A loop proline stands out on this target, a GFA family protein: the starting nanobody gathers side chains from both CDR1 and CDR2 around its ring. All the structures and binding outcomes here are computed, and none has been measured in an assay.

Target: MQIHEGGCVCGALRYRAEGMPLRVTACHCTMCQKRTGSAFGVGAYYQAEQVQKLRGELATYEHHSDESHRWLRFEFCPKCGTQVFWTLQALPGVRAVGLGTFDDPKWLKVTRFGWYRSAHPWVQPPEGVEVFETSSLPPPTRP

Starting nanobody: QVQLQESGGGLVQAGGSLRLSCAASGNTGGILIMGWYRQAPGKEREFVAAINRKRKTGYADSVKGRFTISRDNAKNTVYLQMNSLKPEDTAVYYCASTLDGYWGQGTQVTVSS

Structure prediction before any mutation:
Amino acid sequence: MQIHEGGCVCGALRYRAEGMPLRVTACHCTMCQKRTGSAFGVGAYYQAEQVQKLRGELATYEHHSDESHRWLRFEFCPKCGTQVFWTLQALPGVRAVGLGTFDDPKWLKVTRFGWYRSAHPWVQPPEGVEVFETSSLPPPTRP
Amino acid sequence: QVQLQESGGGLVQAGGSLRLSCAASGNTGGILIMGWYRQAPGKEREFVAAINRKRKTGYADSVKGRFTISRDNAKNTVYLQMNSLKPEDTAVYYCASTLDGYWGQGTQVTVSS
Repeated sequence: MQIHEGGCVCGALRYRAEGMPLRVTACHCTMCQKRTGSAFGVGAYYQAEQVQKLRGELATYEHHSDESHRWLRFEFCPKCGTQVFWTLQALPGVRAVGLGTFDDPKWLKVTRFGWYRSAHPWVQPPEGVEVFETSSLPPPTRP
Repeated sequence: QVQLQESGGGLVQAGGSLRLSCAASGNTGGILIMGWYRQAPGKEREFVAAINRKRKTGYADSVKGRFTISRDNAKNTVYLQMNSLKPEDTAVYYCASTLDGYWGQGTQVTVSS
């Protein structure tokens, strides 16, 4: 069983993740672009029991969508602001880890692109990556 | 492969209740999270509720306190108890295996004033 550690920029918040994540998703939605200040956000999605905080305090911010009636809760270091984790209302028992916060972030590869409709045109998915135009969850069928 | 079958939709007066069921069949042993989504005419699909194997739940803000998701692991069935229904709850309700990409065909819920 592999163990990988990571944390925030300032080192106050540290964690360990055990085993492989369920999914590694690059989300291109505009909220993920804003929350990361980047072209997309990348998370490794774990069952919560696979991820243990080793030290440090977490600050949180819960974003509520007026259209979807769904929240996403950001979890970040209160000292340096690094968003290390997030949780999602639609995925109870799952905790996402920001891929770039691992001490060795190259140990994982993206397996899914979500909200590719909103992706910057210079961003192309790697070979073998599942691509979704909107949510990485399946779209509804037409009535 | 997994098949999801919803049932229990129908017409109900505002303030009434309905109970939706979603039966899962096939290779269900790897399913961690089951949920309900809904789509009203002319609107995008929205999240309603989800439940994991350990019965931890999540609810959309618009339904919290009125809807209850539950599961019967022996029957591979997930339920949505919908109380205090409002006309804005009118939609097609879809059962989903949230991480695995399986969807049911949907069941119509219509709440009349």

That proline is the target's Pro92. Numbering runs sequentially along each chain, with no antibody scheme. Swaps are always in the binder, and each candidate is built on and compared with the baseline, the best design so far.

### Candidate 1

Here L32T/Y59I/L99F is examined. Predicted binding is essentially unaffected, so the baseline stays. In CDR1, Thr32 gives up leucine's packing against the target's Leu22 and Gln47, while Phe99 in CDR3 adds packing on target Leu22, Arg23 and Val94. Loss and gain may cancel. Position 59 bonds to target Gln89 through its backbone, which isoleucine also supplies.

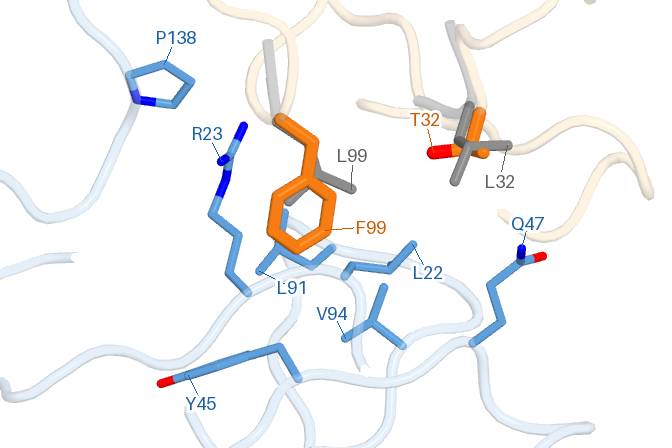
L99F and L32T near target Leu22, Gln47 and Leu91, with old side chains gray, new ones orange and target residues blue. Throughout, dashed lines are the polar contacts of just the one model drawn; the text goes by what most predictions agree on, which may be fewer bonds.

### Candidate 2

With G58N, the binder is predicted to grip the target better. This CDR2 glycine only grazes the target's Gln89 and Pro92. Asparagine rests against Gln89 and hydrogen-bonds to its backbone, while binder Asn52 gains packing on Pro92. A short amide probably suits this loop's exposed main chain. G58N joins the baseline.

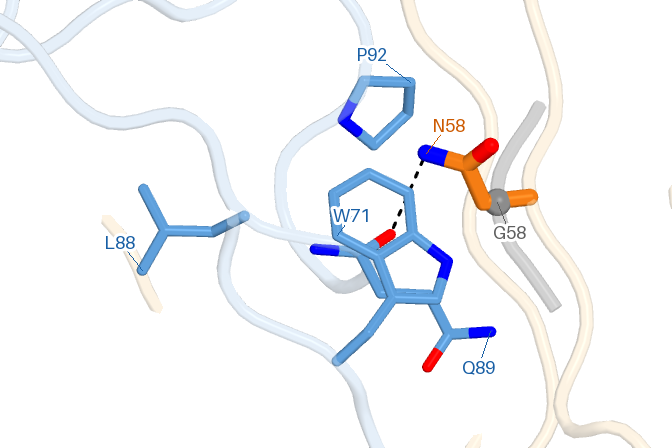
G58N beside target Gln89 and Pro92.

### Candidate 3

If you make N52Y/Y59L/L99R, predicted binding goes down sharply. No reliable pose emerges, so new contacts cannot explain it. Tyrosine replaces an amide bonded to the target's Pro92 backbone, and arginine brings positive charge to where leucine lies against target Arg23 and Leu91. Either could hurt.

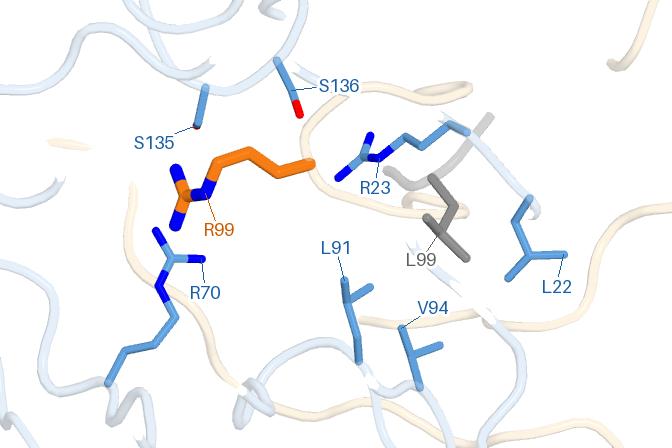
L99R overlaid on the baseline pose, near target Arg23 and Leu91.

### Candidate 4

Here K56R/L99A/G101V is examined. Predicted binding is greatly diminished, and the binder's placement becomes uncertain. In the baseline, Lys56 leans on target Pro92, Leu99 covers target Arg23 and Leu91, and Gly101 skims target Arg112 and Leu137. Lost hydrophobic surface at 99 and added bulk at 101 are both plausible causes.

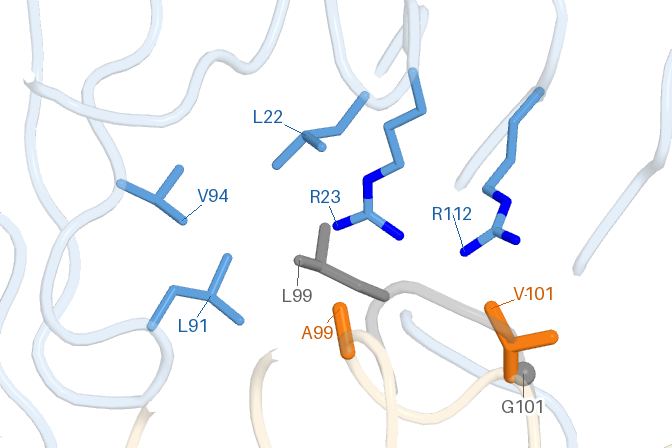
L99A and G101V overlaid on the baseline pose, near target Leu91 and Arg112.

### Candidate 5

With I33L/I51W/N58S, the modelled grip is far worse. Leu33 still meets the target's Leu91 and Pro92, and Ser58 keeps the bond to target Gln89. Trp51 finds no lasting contact, where isoleucine brushes Pro92. Binder Ala50, Lys56 and Leu99 all lose packing, which suggests a disturbed fit, though no single swap can be blamed.

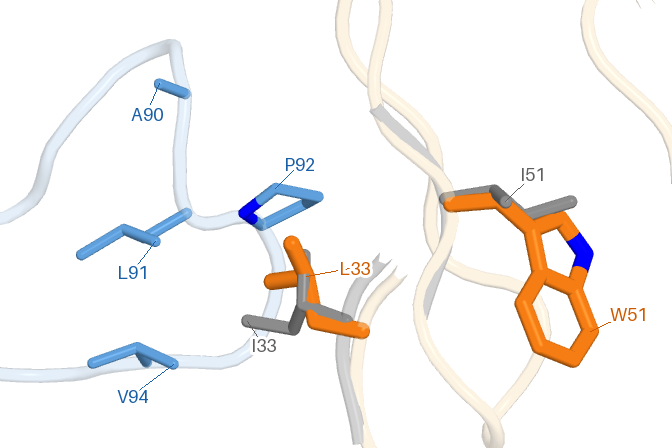
I33L and I51W with target Ala90, Leu91 and Pro92.

### Candidate 6

If you make A50S, predicted binding falls steeply, leaving no dependable pose. The methyl of Ala50 in CDR2 sits against the target's Ala90 and Pro92. Serine is only slightly larger, but burying a hydroxyl without a hydrogen-bond partner is costly, and that may be the problem on this nonpolar patch.

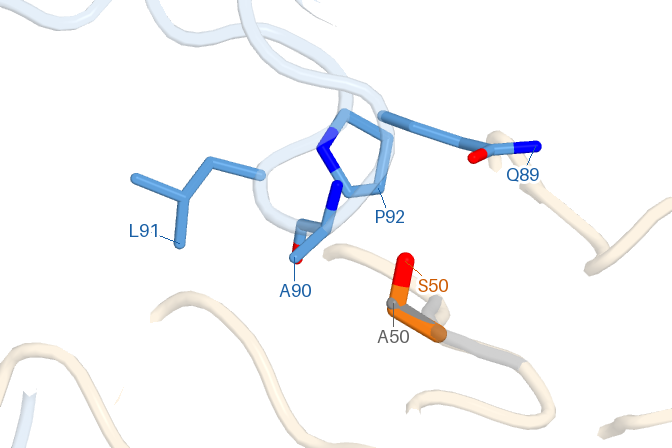
A50S overlaid on the baseline pose, beside target Ala90 and Pro92.

### Candidate 7

Here N52H/Y59L/T98A is examined. Predicted binding is about the same, and the swaps are not kept. His52 trades the hydrogen bond to the target's Pro92 for packing that extends to Gly93, perhaps an even exchange. Leu59 retains the backbone bond to target Gln89, and position 98 makes only glancing contact either way.

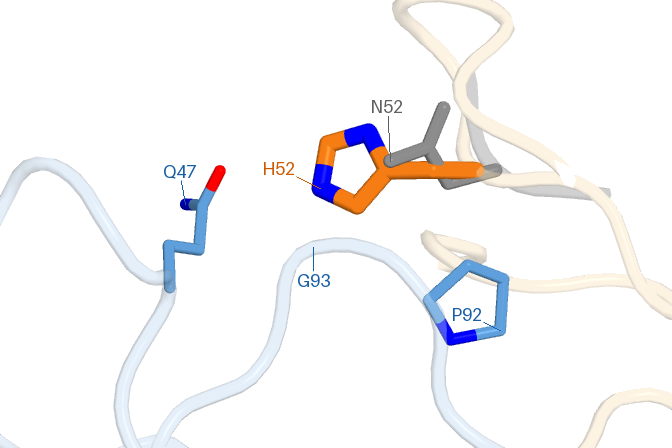
N52H beside target Pro92 and Gly93.

### Candidate 8

With K56S, the binder is expected to hold on about as well, so the baseline keeps lysine. Lys56 lies against the target's Pro92, which the shorter serine hardly reaches. That CDR2 contact apparently contributes little.

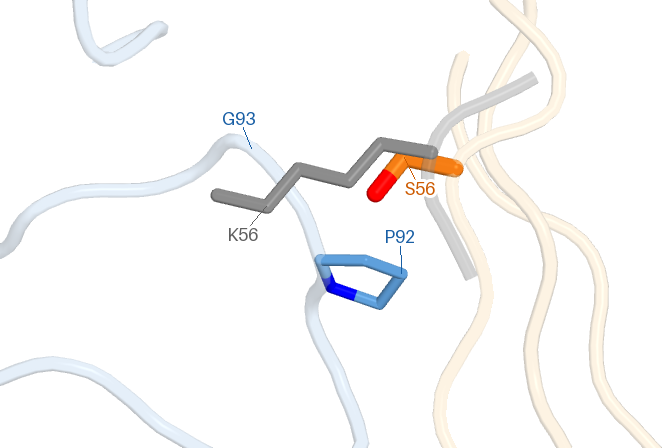
K56S near target Pro92 and Gly93.

### Candidate 9

If you make G101L, computed binding drops a long way. Where the CDR3 glycine scarcely meets the target, leucine presses on its Arg112, Phe132, Leu137 and Pro138. Meanwhile, binder Ala50 loses its packing on target Ala90. The bulk may lever the binder off that loop, so extra contacts need not mean a better fit.

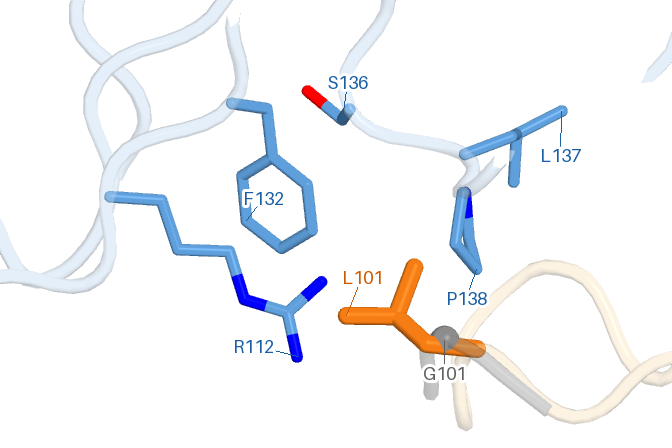
G101L among target Arg112, Phe132, Leu137 and Pro138.

### Candidate 10

Here N58H is examined. Predicted binding is severely diminished, with no trustworthy pose to inspect. Asn58 both packs against and hydrogen-bonds to the target's Gln89. Histidine can form hydrogen bonds too, but its larger, rigid ring probably cannot match that geometry.

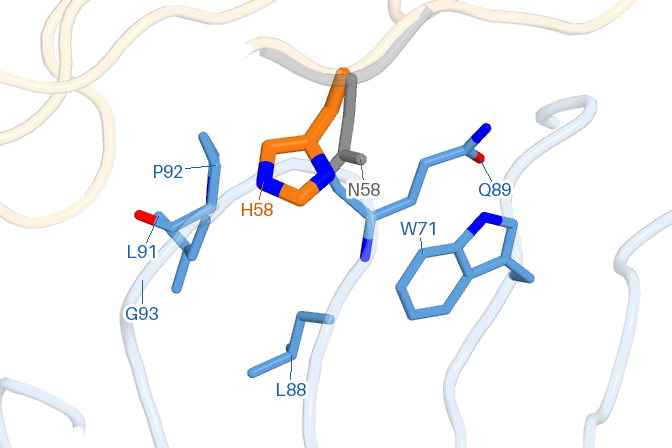
N58H overlaid on the baseline pose, near target Trp71 and Gln89.

### Candidate 11

With I33L/N58H/L99F, the predicted grip is far weaker and the pose unresolved. The swaps alter two side chains that contact the target's Leu91, plus the amide bonded to its Gln89. N58H alone causes a similar drop and could account for this one.

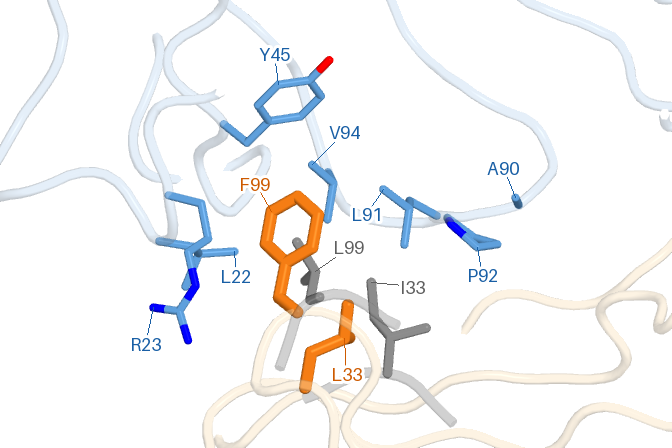
L99F and I33L with target Arg23, Leu91 and Pro92.

### Candidate 12

If you make L32Y/I33V/K54R, predicted binding goes up. Tyr32 keeps leucine's contacts with the target's Leu22 and Gln47, and its broader ring reaches Val94. The smaller Val33 still covers target Leu91 and Pro92. Arg54 preserves the salt bridge to target Glu49 and adds packing there, while binder Leu99 picks up target Tyr45. The gain may reflect a closer overall fit, but the credit cannot be divided. All three enter the baseline.

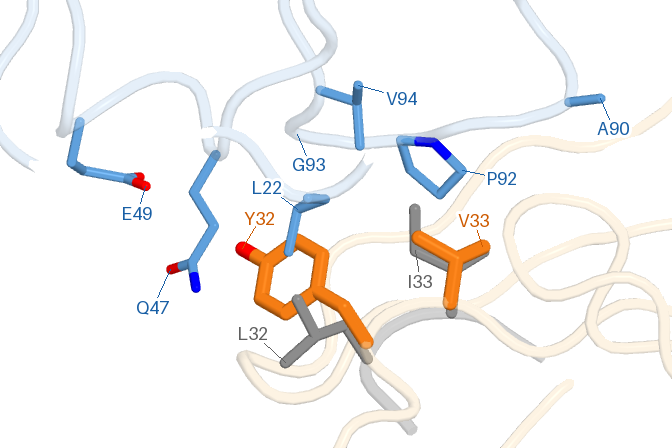
L32Y and I33V near target Leu22, Gln47, Pro92 and Val94.

### Candidate 13

Here N52S/K56S/T98P is examined. Modelled binding is little changed, and the baseline stands. Ser52 loses the hydrogen bond to the target's Pro92, though binder Ser56 and Asn58 both lie against that ring. Pro98 turns a faint touch on target Leu91 into packing. Elsewhere, binder Ala50, Leu99 and Trp103 shed contacts, and binder Glu44 nears the like-charged target Glu67. The contacts do not show why this evens out.

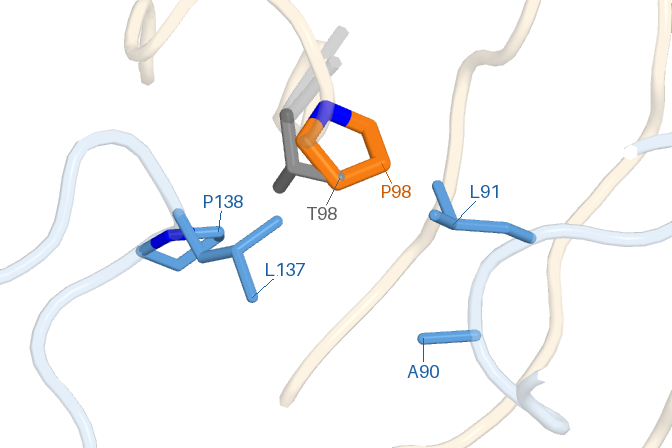
T98P near target Leu91 and Leu137.

### Candidate 14

With Y32S, the binder is predicted to grip worse. Serine still touches the target's Leu22 but loses Gln47 and Val94. A large side chain seems useful for spanning these strand residues.

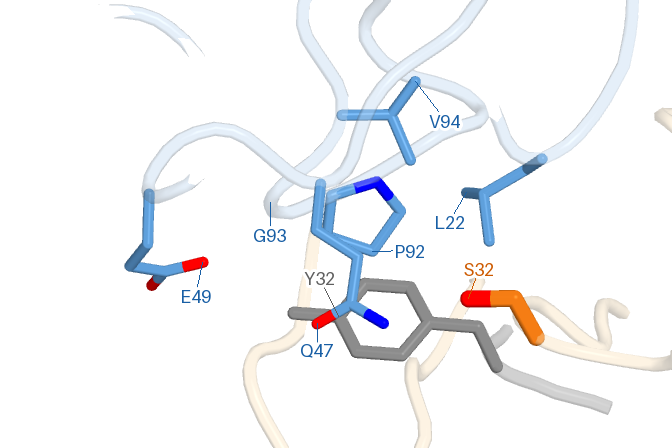
Y32S beside target Leu22, Gln47 and Val94.

### Candidate 15

If you make T57S/N58H/L99F, expected binding plunges, and no convincing complex forms. Thr57 only skirts the target's Pro92 in the baseline, whereas Leu99 nestles among its Leu22, Arg23, Tyr45 and Leu91. Phenylalanine might crowd that spot, but His58 is again the likeliest cause.

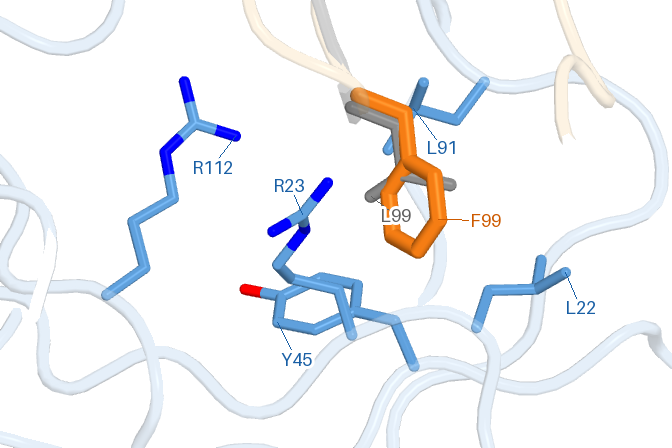
L99F overlaid on the baseline pose, among target Leu22, Tyr45 and Leu91.

### Candidate 16

Here V33L is examined. Predicted binding is diminished. Both side chains contact the target's Leu91 and Pro92, but with leucine, binder Phe47, Ala50 and Leu99 lose their packing on target Arg70, Ala90 and Arg23, respectively. Leucine branches farther from the backbone than valine or isoleucine, and may prop the surfaces apart.

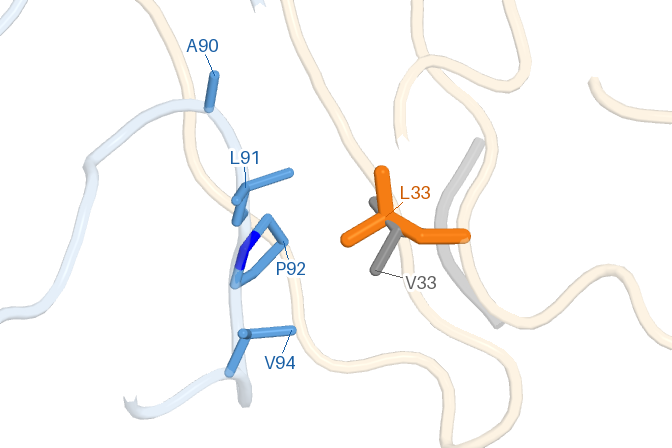
V33L against target Leu91 and Pro92.

### Candidate 17

With Y59E/D100S/G101R, the computed grip is much worse. Glu59 keeps the backbone bond to target Gln89, but Ser100 forfeits the salt bridge to target Arg23. Arg101 forms a new one with target Glu130, yet the binder shifts and its Leu99 and Trp103 lose contacts. The new charge pair apparently cannot make up for these losses.

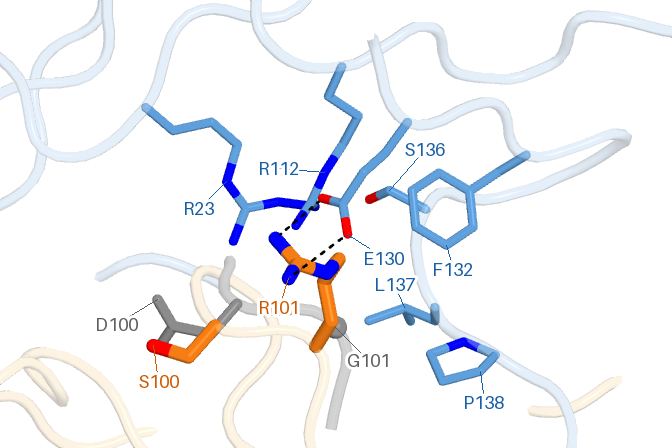
G101R and D100S with target Arg23, Arg112 and Glu130.

### Candidate 18

If you make Y32R/L99D/D100W, predicted binding goes far down, and the pose is too uncertain to read. Charges replace two side chains that cover the target's Leu22 and its hydrophobic neighbors, while tryptophan removes the charge paired with target Arg23. Any of these could contribute.

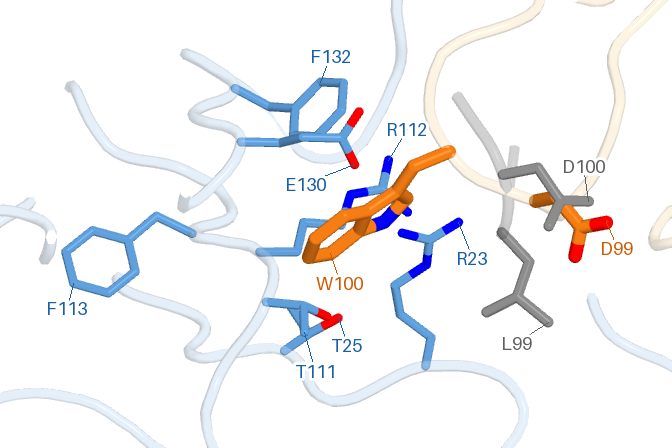
D100W and L99D overlaid on the baseline pose, near target Arg23 and Arg112.

### The resulting design

The best design is candidate 12, which carries L32Y/I33V/K54R/G58N. It is predicted to bind far better than the start, with a confidently modelled interface.

Final nanobody: QVQLQESGGGLVQAGGSLRLSCAASGNTGGIYVMGWYRQAPGKEREFVAAINRRRKTNYADSVKGRFTISRDNAKNTVYLQMNSLKPEDTAVYYCASTLDGYWGQGTQVTVSS

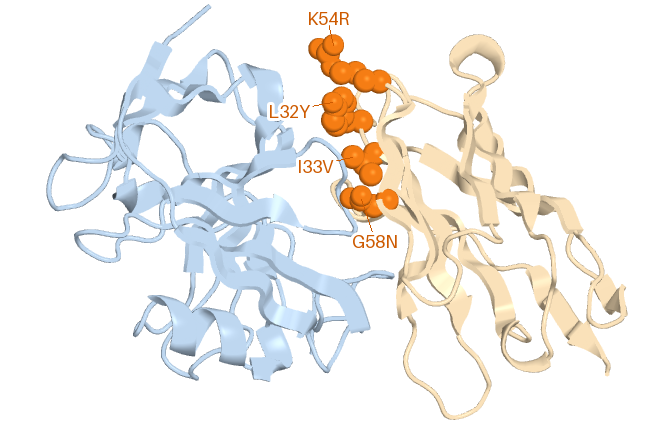
The final complex, with the target pale blue, the binder pale orange and side chains that differ from the start as orange spheres.

The predictions favor a binder that fits closely around the target's Gln89 to Pro92 loop. That means alanine at binder position 50, asparagine at 58 to bond with the loop's backbone, and a compact, beta-branched valine at 33, with framework Phe47 alongside. Toward the target's strands, they favor a large side chain such as tyrosine at 32 and a hydrophobic one at 99. Binder Arg54 and Asp100 pair with target Glu49 and Arg23, and binder Trp103 covers the target's Ser136 to Pro138, although no swap isolates these contributions. Binder positions 52, 56, 59 and 98 look more forgiving.

The predictions argue against serine at 50, histidine at 58, leucine at 33, serine at 32 and bulk in place of Gly101. Charge at 99 and loss of Asp100 also look risky, though that evidence comes only from combined swaps.